Target, an XRE family transcriptional regulator from the Terrabacteria group (possibly one domain of it): MKSYNEIIRELREDNDKTQKEIADYLGTTQQVYSRYEKGENEMPIRHIISLCKYYNVSSDYILGLTSKL
Starting design, an antibody Fv of 232 residues, VH followed by VL: VH: QVQLVESGGGVVQPGRSLRLSCAASGFDFSVAKAHWVRQAPGKGLEWVAVIYIVNDSPSYIESVKGRFTISRDNSKNTLYLQMNSLRVEDTAVYYCALENSLFSPRSQNWGQGTLVTVSS VL: DVVMTQSPLSLAVTLGQPASISCRSTQSLEKDDGTIRLNWFQQRPGQSPRRLIYKVSNRDSGVPDRFSGSESGTDFTLKISRVEAEDVGLYYCMQDVQTPYTFGQGTKVEIK

Backbone model:
Amino acid sequence: MKSYNEIIRELREDNDKTQKEIADYLGTTQQVYSRYEKGENEMPIRHIISLCKYYNVSSDYILGLTSKL
Amino acid sequence: QVQLVESGGGVVQPGRSLRLSCAASGFDFSVAKAHWVRQAPGKGLEWVAVIYIVNDSPSYIESVKGRFTISRDNSKNTLYLQMNSLRVEDTAVYYCALENSLFSPRSQNWGQGTLVTVSS
Amino acid sequence: DVVMTQSPLSLAVTLGQPASISCRSTQSLEKDDGTIRLNWFQQRPGQSPRRLIYKVSNRDSGVPDRFSGSESGTDFTLKISRVEAEDVGLYYCMQDVQTPYTFGQGTKVEIK
């Protein structure tokens, strides 16, 4: 089973986005976003919500609770 | 099991249009970037277009911009390539491909291809 | 556009022996996450292409471990540790660091 940090990394890669582009959407820095993807810092719920909207996927998908969007 | 099936190829005169389809089964297109890649007879691979999840945004090689349109219909689980103003140099086998991240390790799936021949 | 240059363009190998294919890019293939976006594809005679390797060295699902990839700067290598009869075909490197994505010219692998 994939962790949420692996899932958000794959979503970004599958959309050919840089970490900076996602960080800009979230209103944070590339360095802060990079640590979320590495699992070094836990992502706040507001950012998880923003990524669900950005990628048009369910929170269950991002949180690793389902393999379906 | 993921399967991709291309259709819509054929023989057409220059300046005409064709619409290619790529029907997916066993996988949901809405989770992955999808591509069209072509191969002219006896030649190498050439990437043509990609469509992303985010806003269905597309990107194309320069030689097809303004003539080709990549799109998808998630309700039909189908990728399309609308090819207008076809030229002889567009003659190729057209493959669809998508990234499948449901498995570990990741995989990329390809269709069998559909032949487009543009000749007078 | 990023240009990918393969060598050799043709390679004849003895069954069971190693094979090596090189690819060079005109610029860095590194994204801001530190990953390097170089892929390898195989196309057997009469078949669709198949991705073997992504991000330099990660094998796609179902790809045998005799295939491996490596990099040094903008030079990339695909190795087949022991060539089998089923490995005959065309091999392409491809960058997906930026659009337009670009393939190398291809390397034809044949068994002697």

No binder described here was made or tested in a laboratory; the structures and the binding effects are all computed. Residues were numbered sequentially along each chain shown. Regulators of this family typically bind DNA through a helix-turn-helix fold.

The site on the target combined helical residues, among them Ile7, Glu10, Leu11, Arg12, Glu13, Asp14, Asn15, Gln19, Lys20, Gln30, Tyr54, Tyr55 and Tyr61, with loop residues Lys2, Asp16, Lys17, Thr18, Val57, Thr66, Ser67 and Leu69. It was therefore rich in acid around positions 10 to 16, with basic residues nearby and a nonpolar, aromatic side. In the starting model, VH Lys33 (CDR-H1) and VH Tyr52 (CDR-H2) met the target's Asp16, VH Arg106 (CDR-H3) paired with its Glu13 and Asp14, and VL Asp32 and Asp33 (CDR-L1) covered its Gln19 and Arg12. Each variant below was built from the best design so far and compared with it.

Binding of the target by this binder after L102Q in VH and D32A in VL was predicted to deteriorate, and the starting design was retained. VH Leu102, in CDR-H3, had packed against the target's Ser67. VL Asp32 had packed on Thr18 and Gln19, its side chain hydrogen bonding to the backbone of Gln19 and Lys20. No reliable pose was obtained for the variant, so its new contacts are unknown. Alanine cannot form the side-chain hydrogen bonds of aspartate, which may have contributed.

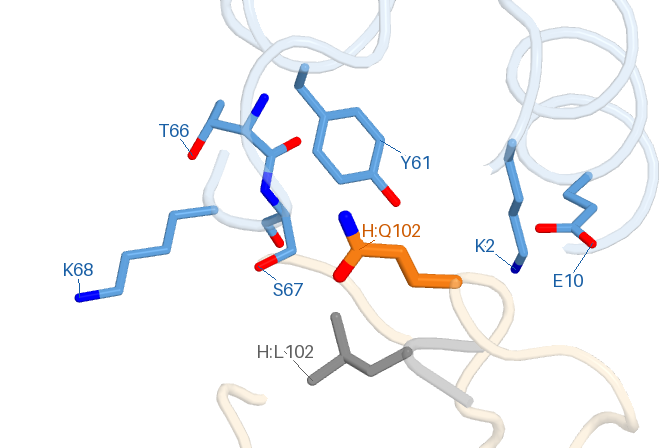
Close-up of L102Q in VH, laid onto the earlier design's pose, with the old side chain gray, the new one orange and target residues, including Lys2, Glu10, Tyr61 and Ser67, blue. Only one of the repeated predictions is pictured each time, with dashes for its possible hydrogen bonds; some don't hold up in repeat predictions, and the text doesn't count them.

Taken together, K33N in VH and K31H in VL appeared, by prediction, to disfavor binding strongly; the best design so far was unchanged. VH Lys33 had packed on the target's Asp14 and formed a salt bridge with Asp16, while VL Lys31, in CDR-L1, had made only slight contact with Asp16. The variant's pose was too uncertain to interpret. A plausible reason is that neutral asparagine gave up a positive charge facing two acids.

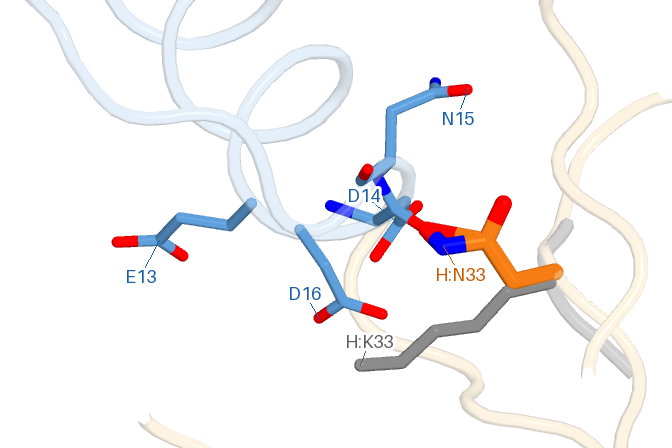
Close-up of K33N in VH, with the target's Glu13, Asp14, Asn15 and Asp16.

It was D32S and T99E, both in VL, that were evaluated next, and the resulting binder was predicted to be a looser binder of the target than the best design so far, which stayed in place. Asp32 had the contacts with Thr18, Gln19 and Lys20 described above; Thr99, in CDR-L3, lay at the fringe of the target's Asp16. The model did not settle on a dependable arrangement for either new residue. Glutamate at 99 would bring a negative charge toward an acid, a possible cost that this pair cannot isolate.

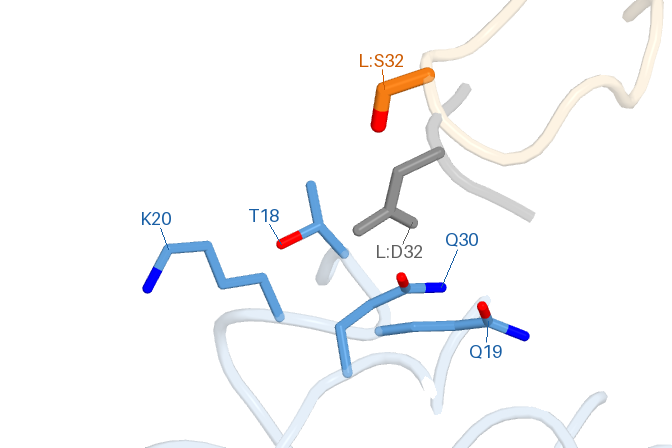
Close-up of D32S in VL, with the target's Thr18, Gln19, Lys20 and Gln30.

According to the structural model, V54Q in VH with D32W in VL greatly decreased predicted binding to the target, and neither change was kept. VH Val54, in CDR-H2, had packed on the target's Asn15, Tyr54 and Tyr55 and hydrogen bonded to Asn15 through its own backbone. VL Asp32 was the same hydrogen-bonding residue as before. With no trustworthy pose, the fate of these contacts could not be read. The inference is that bulky, uncharged tryptophan was a poor substitute for a small acid.

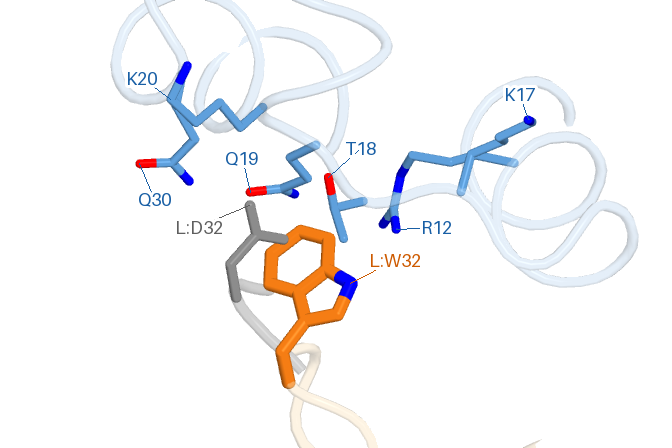
Close-up of D32W in VL, with the target's Arg12, Lys17, Thr18, Gln19, Lys20 and Gln30.

Here is what K33G in VH and D32G in VL did to this binder, by prediction: they kept its affinity about the same, and the best design so far was not replaced. The binder shifted on the target. VH Gly33 formed a backbone-to-backbone hydrogen bond with Asp14, but VL Gly32 had no lasting contact. VH Tyr52 lost its hydrogen bond to Asp16, and VH Val54 its contacts with Asn15. In exchange, VH Asp28 packed on Leu69, and VH Val31 packed on Leu11 and hydrogen bonded through its backbone to Asn15. These gains may have offset the losses.

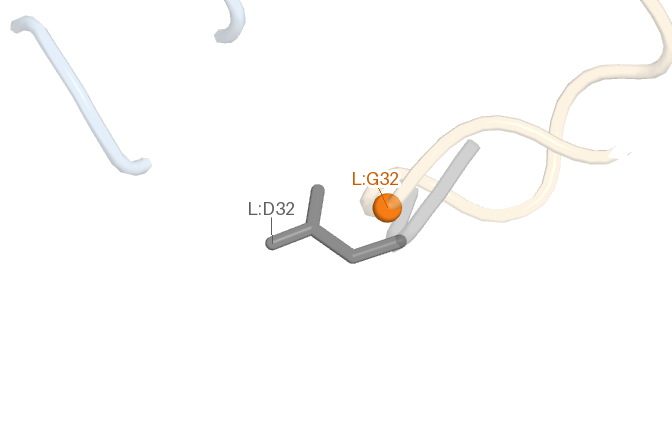
Close-up of D32G in VL, with the old binder laid onto the new pose and no target residue near enough to be drawn.

Binding of the target by this binder after I53T and L102I, both in VH, was predicted to improve, and both changes were carried forward. Residue 53, in CDR-H2, kept its backbone hydrogen bond to the target's Asn15, and the threonine side chain added another to the same residue. Ile102 made only light contact with Lys2 and Ser67, where leucine had packed on Ser67. The hydroxyl of threonine, absent from isoleucine, probably helped, although the two changes were not separated.

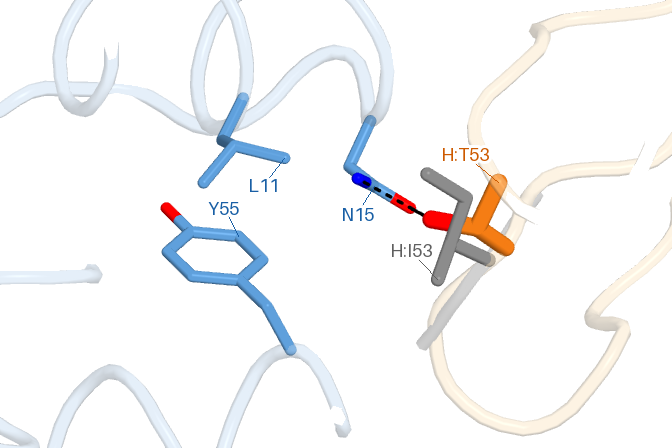
Close-up of I53T in VH, with the target's Leu11, Asn15 and Tyr55.

Taken together, R106L in VH and D32M in VL appeared, by prediction, to disfavor binding strongly, and the best design so far stood. VH Arg106 had formed a salt bridge with the target's Asp14, and VL Asp32 had hydrogen bonded to the backbone of Gln19 and Lys20. The variant's placement was not reliable enough to show replacement contacts. Both new side chains were uncharged and nonpolar, so the loss of polar pairing is a reasonable inference.

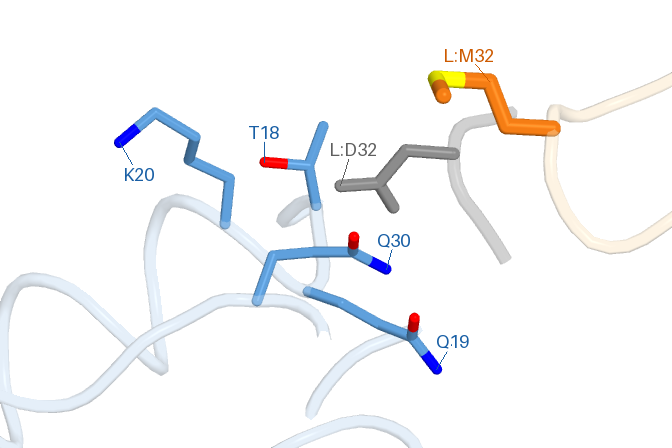
Close-up of D32M in VL, with the target's Thr18, Gln19, Lys20 and Gln30.

It was S30D and R106Y, both in VH, that were evaluated, and the result was predicted to be a looser binder of the target than the best design so far, which was retained. Residue 30, in CDR-H1, grazed Leu69 both before and after. At 106, the salt bridge with Asp14 gave way to marginal contact between tyrosine and Glu10. A new salt bridge between VH Asp56 and the target's Lys17 evidently did not compensate. Tyrosine's lack of positive charge beside these acids is the likeliest explanation.

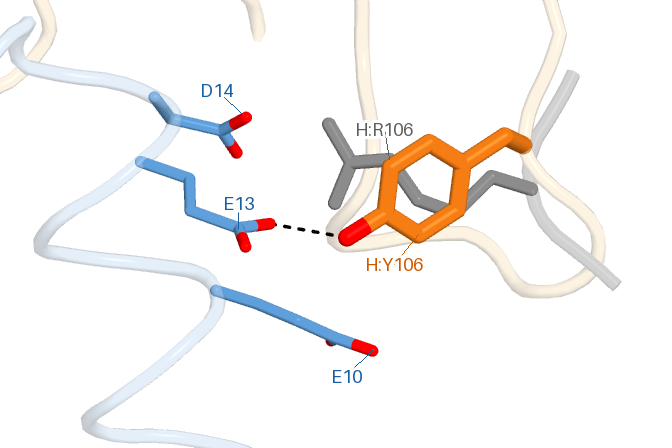
Close-up of R106Y in VH, with the target's Glu10, Glu13 and Asp14.

According to the structural model, Y52D in VH with D32E in VL greatly decreased predicted binding to the target, and the best design so far did not change. VH Tyr52 had packed on the target's Asn15 and Asp16 and hydrogen bonded to Asp16. Glutamate at VL 32 preserved the negative charge but lengthened the side chain. The new contacts could not be established with confidence. Aspartate at VH 52 would place like charges together at Asp16, a probable source of the loss.

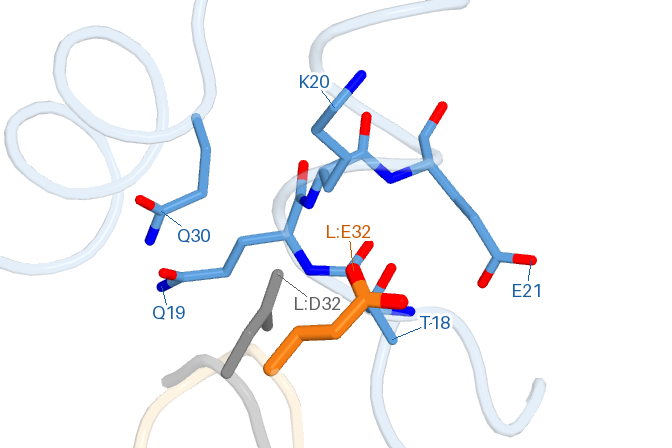
Close-up of D32E in VL, laid onto the earlier design's pose, with the target's Thr18, Gln19, Lys20, Glu21 and Gln30.

Here is what Y52R in VH and K31L in VL did to this binder, by prediction: they raised its affinity, and both became part of the best design so far. VH Arg52 still packed on the target's Asn15 and Asp16, but a salt bridge with Asp16 replaced tyrosine's hydrogen bond. VL Leu31 had no lasting contact, where lysine had made only a slight one. The opposite charges of arginine and Asp16 offer a sensible explanation, though the changes arrived together.

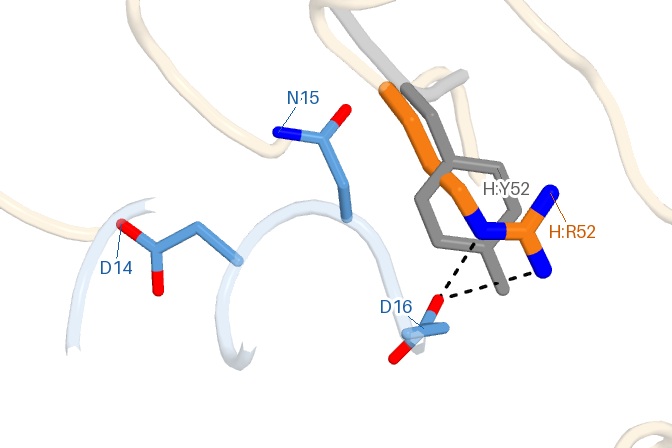
Close-up of Y52R in VH, with the target's Asp14, Asn15 and Asp16.

Binding of the target by this binder after S30F in VH and D33Q in VL was predicted to remain comparable, so the changes were not adopted. VH Phe30 packed on Asn56 and Leu69, which serine had only grazed. VL Gln33 kept its packing on Gln19 but lost the salt bridge with Arg12. VL Asp32 formed a salt bridge with Arg12 instead, while giving up its packing on Gln19 and its hydrogen bond to the Lys20 backbone. VL Leu31 and Arg37 gained contacts with Glu13, and VH Lys33 no longer packed on Asp14. Gains and losses appear to have roughly balanced.

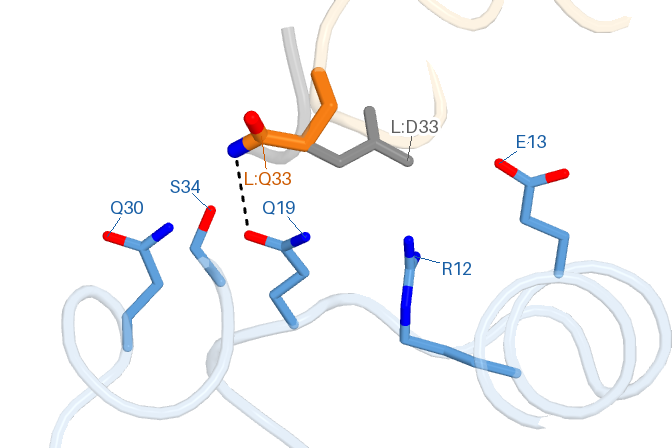
Close-up of D33Q in VL, with the target's Arg12, Glu13, Gln19, Gln30 and Ser34.

Taken together, R52L and E99R, both in VH, appeared to disfavor binding, again by prediction, and the best design so far was kept. Leu52 still packed on the target's Asn15 and Asp16 but could not maintain the salt bridge with Asp16. In CDR-H3, Arg99 packed on Asp14 and formed a salt bridge with it, where glutamate had made little contact; meanwhile VH Arg106 lost its salt bridge with Glu10. The charge gained at 99 seemingly did not make up for the charge pairs lost.

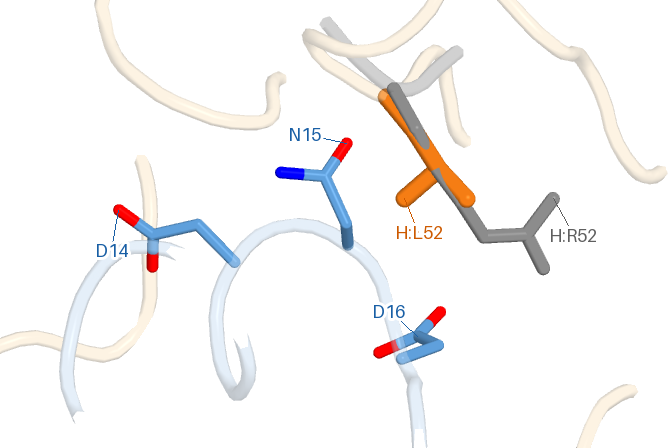
Close-up of R52L in VH, with the target's Asp14, Asn15 and Asp16.

It was D32I and R37K, both in VL, that were evaluated, and the resulting binder was predicted to be a much looser binder of the target than the best design so far, which remained unchanged. Ile32 had no lasting contact in place of aspartate's packing and hydrogen bonds. Lys37, also in CDR-L1, touched Glu13 and Asp16 only lightly. VL Asp33 stopped packing on Arg12 and Gln19 and formed a salt bridge with Arg9, to which VL Thr35 also hydrogen bonded. Isoleucine's inability to hydrogen bond through its side chain probably mattered.

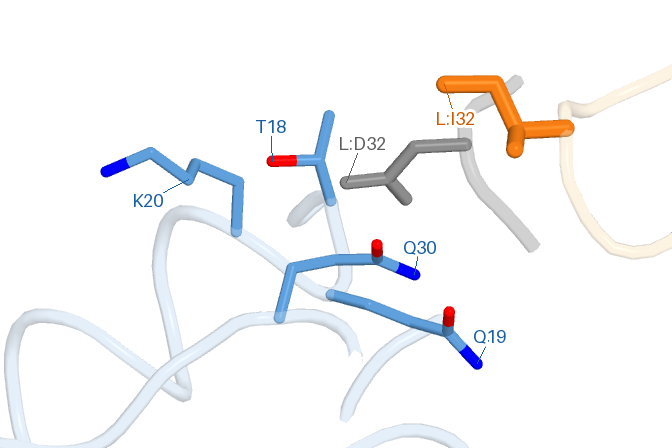
Close-up of D32I in VL, with the target's Thr18, Gln19, Lys20 and Gln30.

According to the structural model, R52D and V54M, both in VH, greatly decreased predicted binding to the target, and neither was carried forward. Arg52 had held its salt bridge with Asp16, while Val54 had packed on Asn15, Tyr54 and Tyr55. The variant gave no dependable pose from which to read new contacts. Reversing the charge at 52 would set acid against acid, which is the simplest inference; the share due to methionine is unknown.

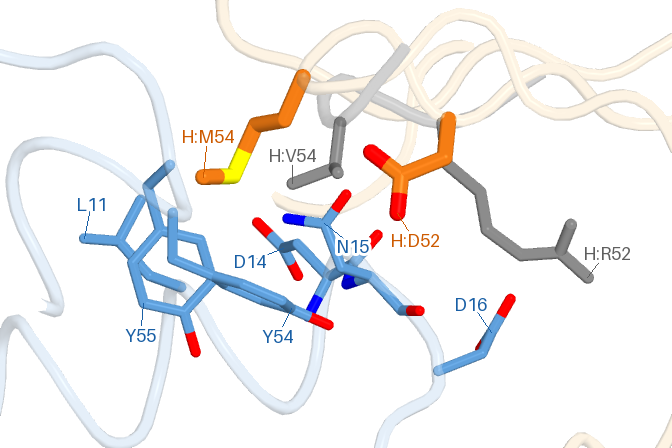
Close-up of R52D and V54M in VH, laid onto the earlier design's pose, with target residues including Asn15, Asp16, Tyr54 and Tyr55.

Here is what D32S and D33I, both in VL, did to this binder, by prediction: they lowered its affinity by a large margin, and the best design so far stayed the same. Ser32 packed on Gln19 and hydrogen bonded to Arg12, but the former hydrogen bonds to the Gln19 and Lys20 backbone were gone. Ile33 had no lasting contact, so aspartate's salt bridge with Arg12 was lost. New contacts from VL Leu31 to Glu13, and from VL Thr35 to Arg9 and Glu13, did not rescue the variant. The removal of two negative charges near Arg12 is a likely factor.

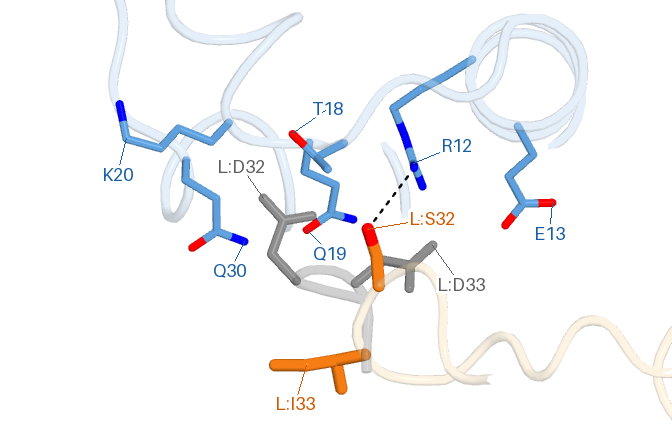
Close-up of D32S and D33I in VL, with the target's Arg12, Glu13, Thr18, Gln19, Lys20 and Gln30.

Binding of the target by this binder after N55I and S57D, both in VH, was predicted to improve, and both changes were accepted. Neither original residue, both in CDR-H2, had a lasting contact. Ile55 packed on the target's Asn15, Lys17, Tyr54 and Tyr55 and hydrogen bonded through its backbone to Asn15, whereas Asp57 only approached Lys17. Neighboring VH Val54 moved its packing from Asn15 and Tyr54 to Leu69. A nonpolar side chain beside two tyrosines plausibly accounts for part of the gain.

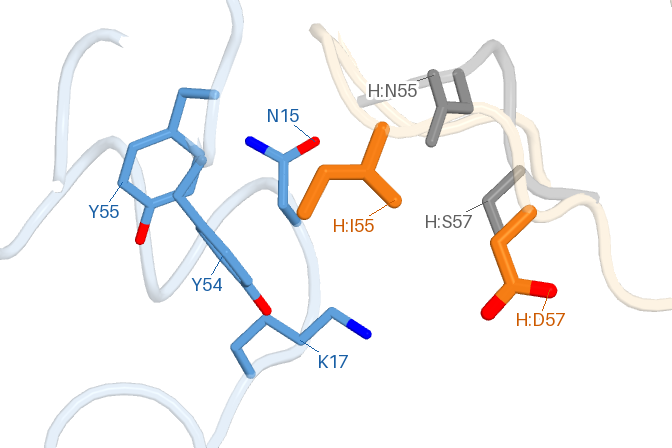
Close-up of N55I and S57D in VH, with the old binder laid onto the new pose and the target's Asn15, Lys17, Tyr54 and Tyr55.

This last variant was the best design overall, predicted to bind far better than the start. It carried Y52R, I53T, N55I, S57D and L102I in VH and K31L in VL. In its model, VH Ile102 packed on the target's Ile7, Glu10 and Tyr61, beside VH Phe103 on Ile7, Tyr61 and Ser67.
Final design, VH followed by VL: VH: QVQLVESGGGVVQPGRSLRLSCAASGFDFSVAKAHWVRQAPGKGLEWVAVIRTVIDDPSYIESVKGRFTISRDNSKNTLYLQMNSLRVEDTAVYYCALENSIFSPRSQNWGQGTLVTVSS VL: DVVMTQSPLSLAVTLGQPASISCRSTQSLELDDGTIRLNWFQQRPGQSPRRLIYKVSNRDSGVPDRFSGSESGTDFTLKISRVEAEDVGLYYCMQDVQTPYTFGQGTKVEIK

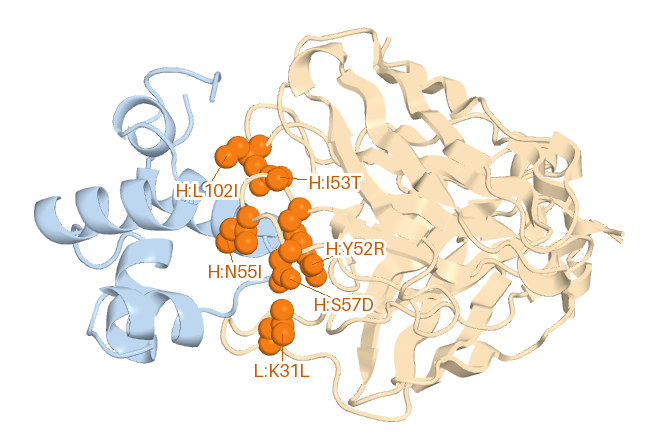
The whole final complex, with the target pale blue, the binder pale orange and the side chains that differ from the start shown as orange spheres.

The predictions favor a binder that answers the target's acidic patch with positive charge. At VH 52, arginine suited Asp16 best; leucine fared worse, and aspartate appeared only in variants that fared far worse. Arginine at VH 106 faced Glu10 and Asp14, and neither leucine nor tyrosine replaced it successfully. Lysine at VH 33 fitted the same pattern, although glycine was tolerated in a shifted pose.

Along CDR-H2, the predictions favor threonine at 53 for Asn15, a compact nonpolar valine at 54, and isoleucine at 55 against Tyr54 and Tyr55. At VH 102, a nonpolar residue seems preferable to glutamine.

In VL, aspartate at 32 appears best matched to the Gln19 and Lys20 backbone: alanine, serine, tryptophan, methionine, glutamate and isoleucine all occurred in weaker predicted binders, and glycine held level only as the pose moved. Aspartate at 33 suits Arg12; glutamine was tolerated there, whereas isoleucine accompanied a large loss. Acids facing Asp16 and nonpolar replacements for the charged contacts are best avoided. Every variant combined two changes, so these preferences by position remain inferences.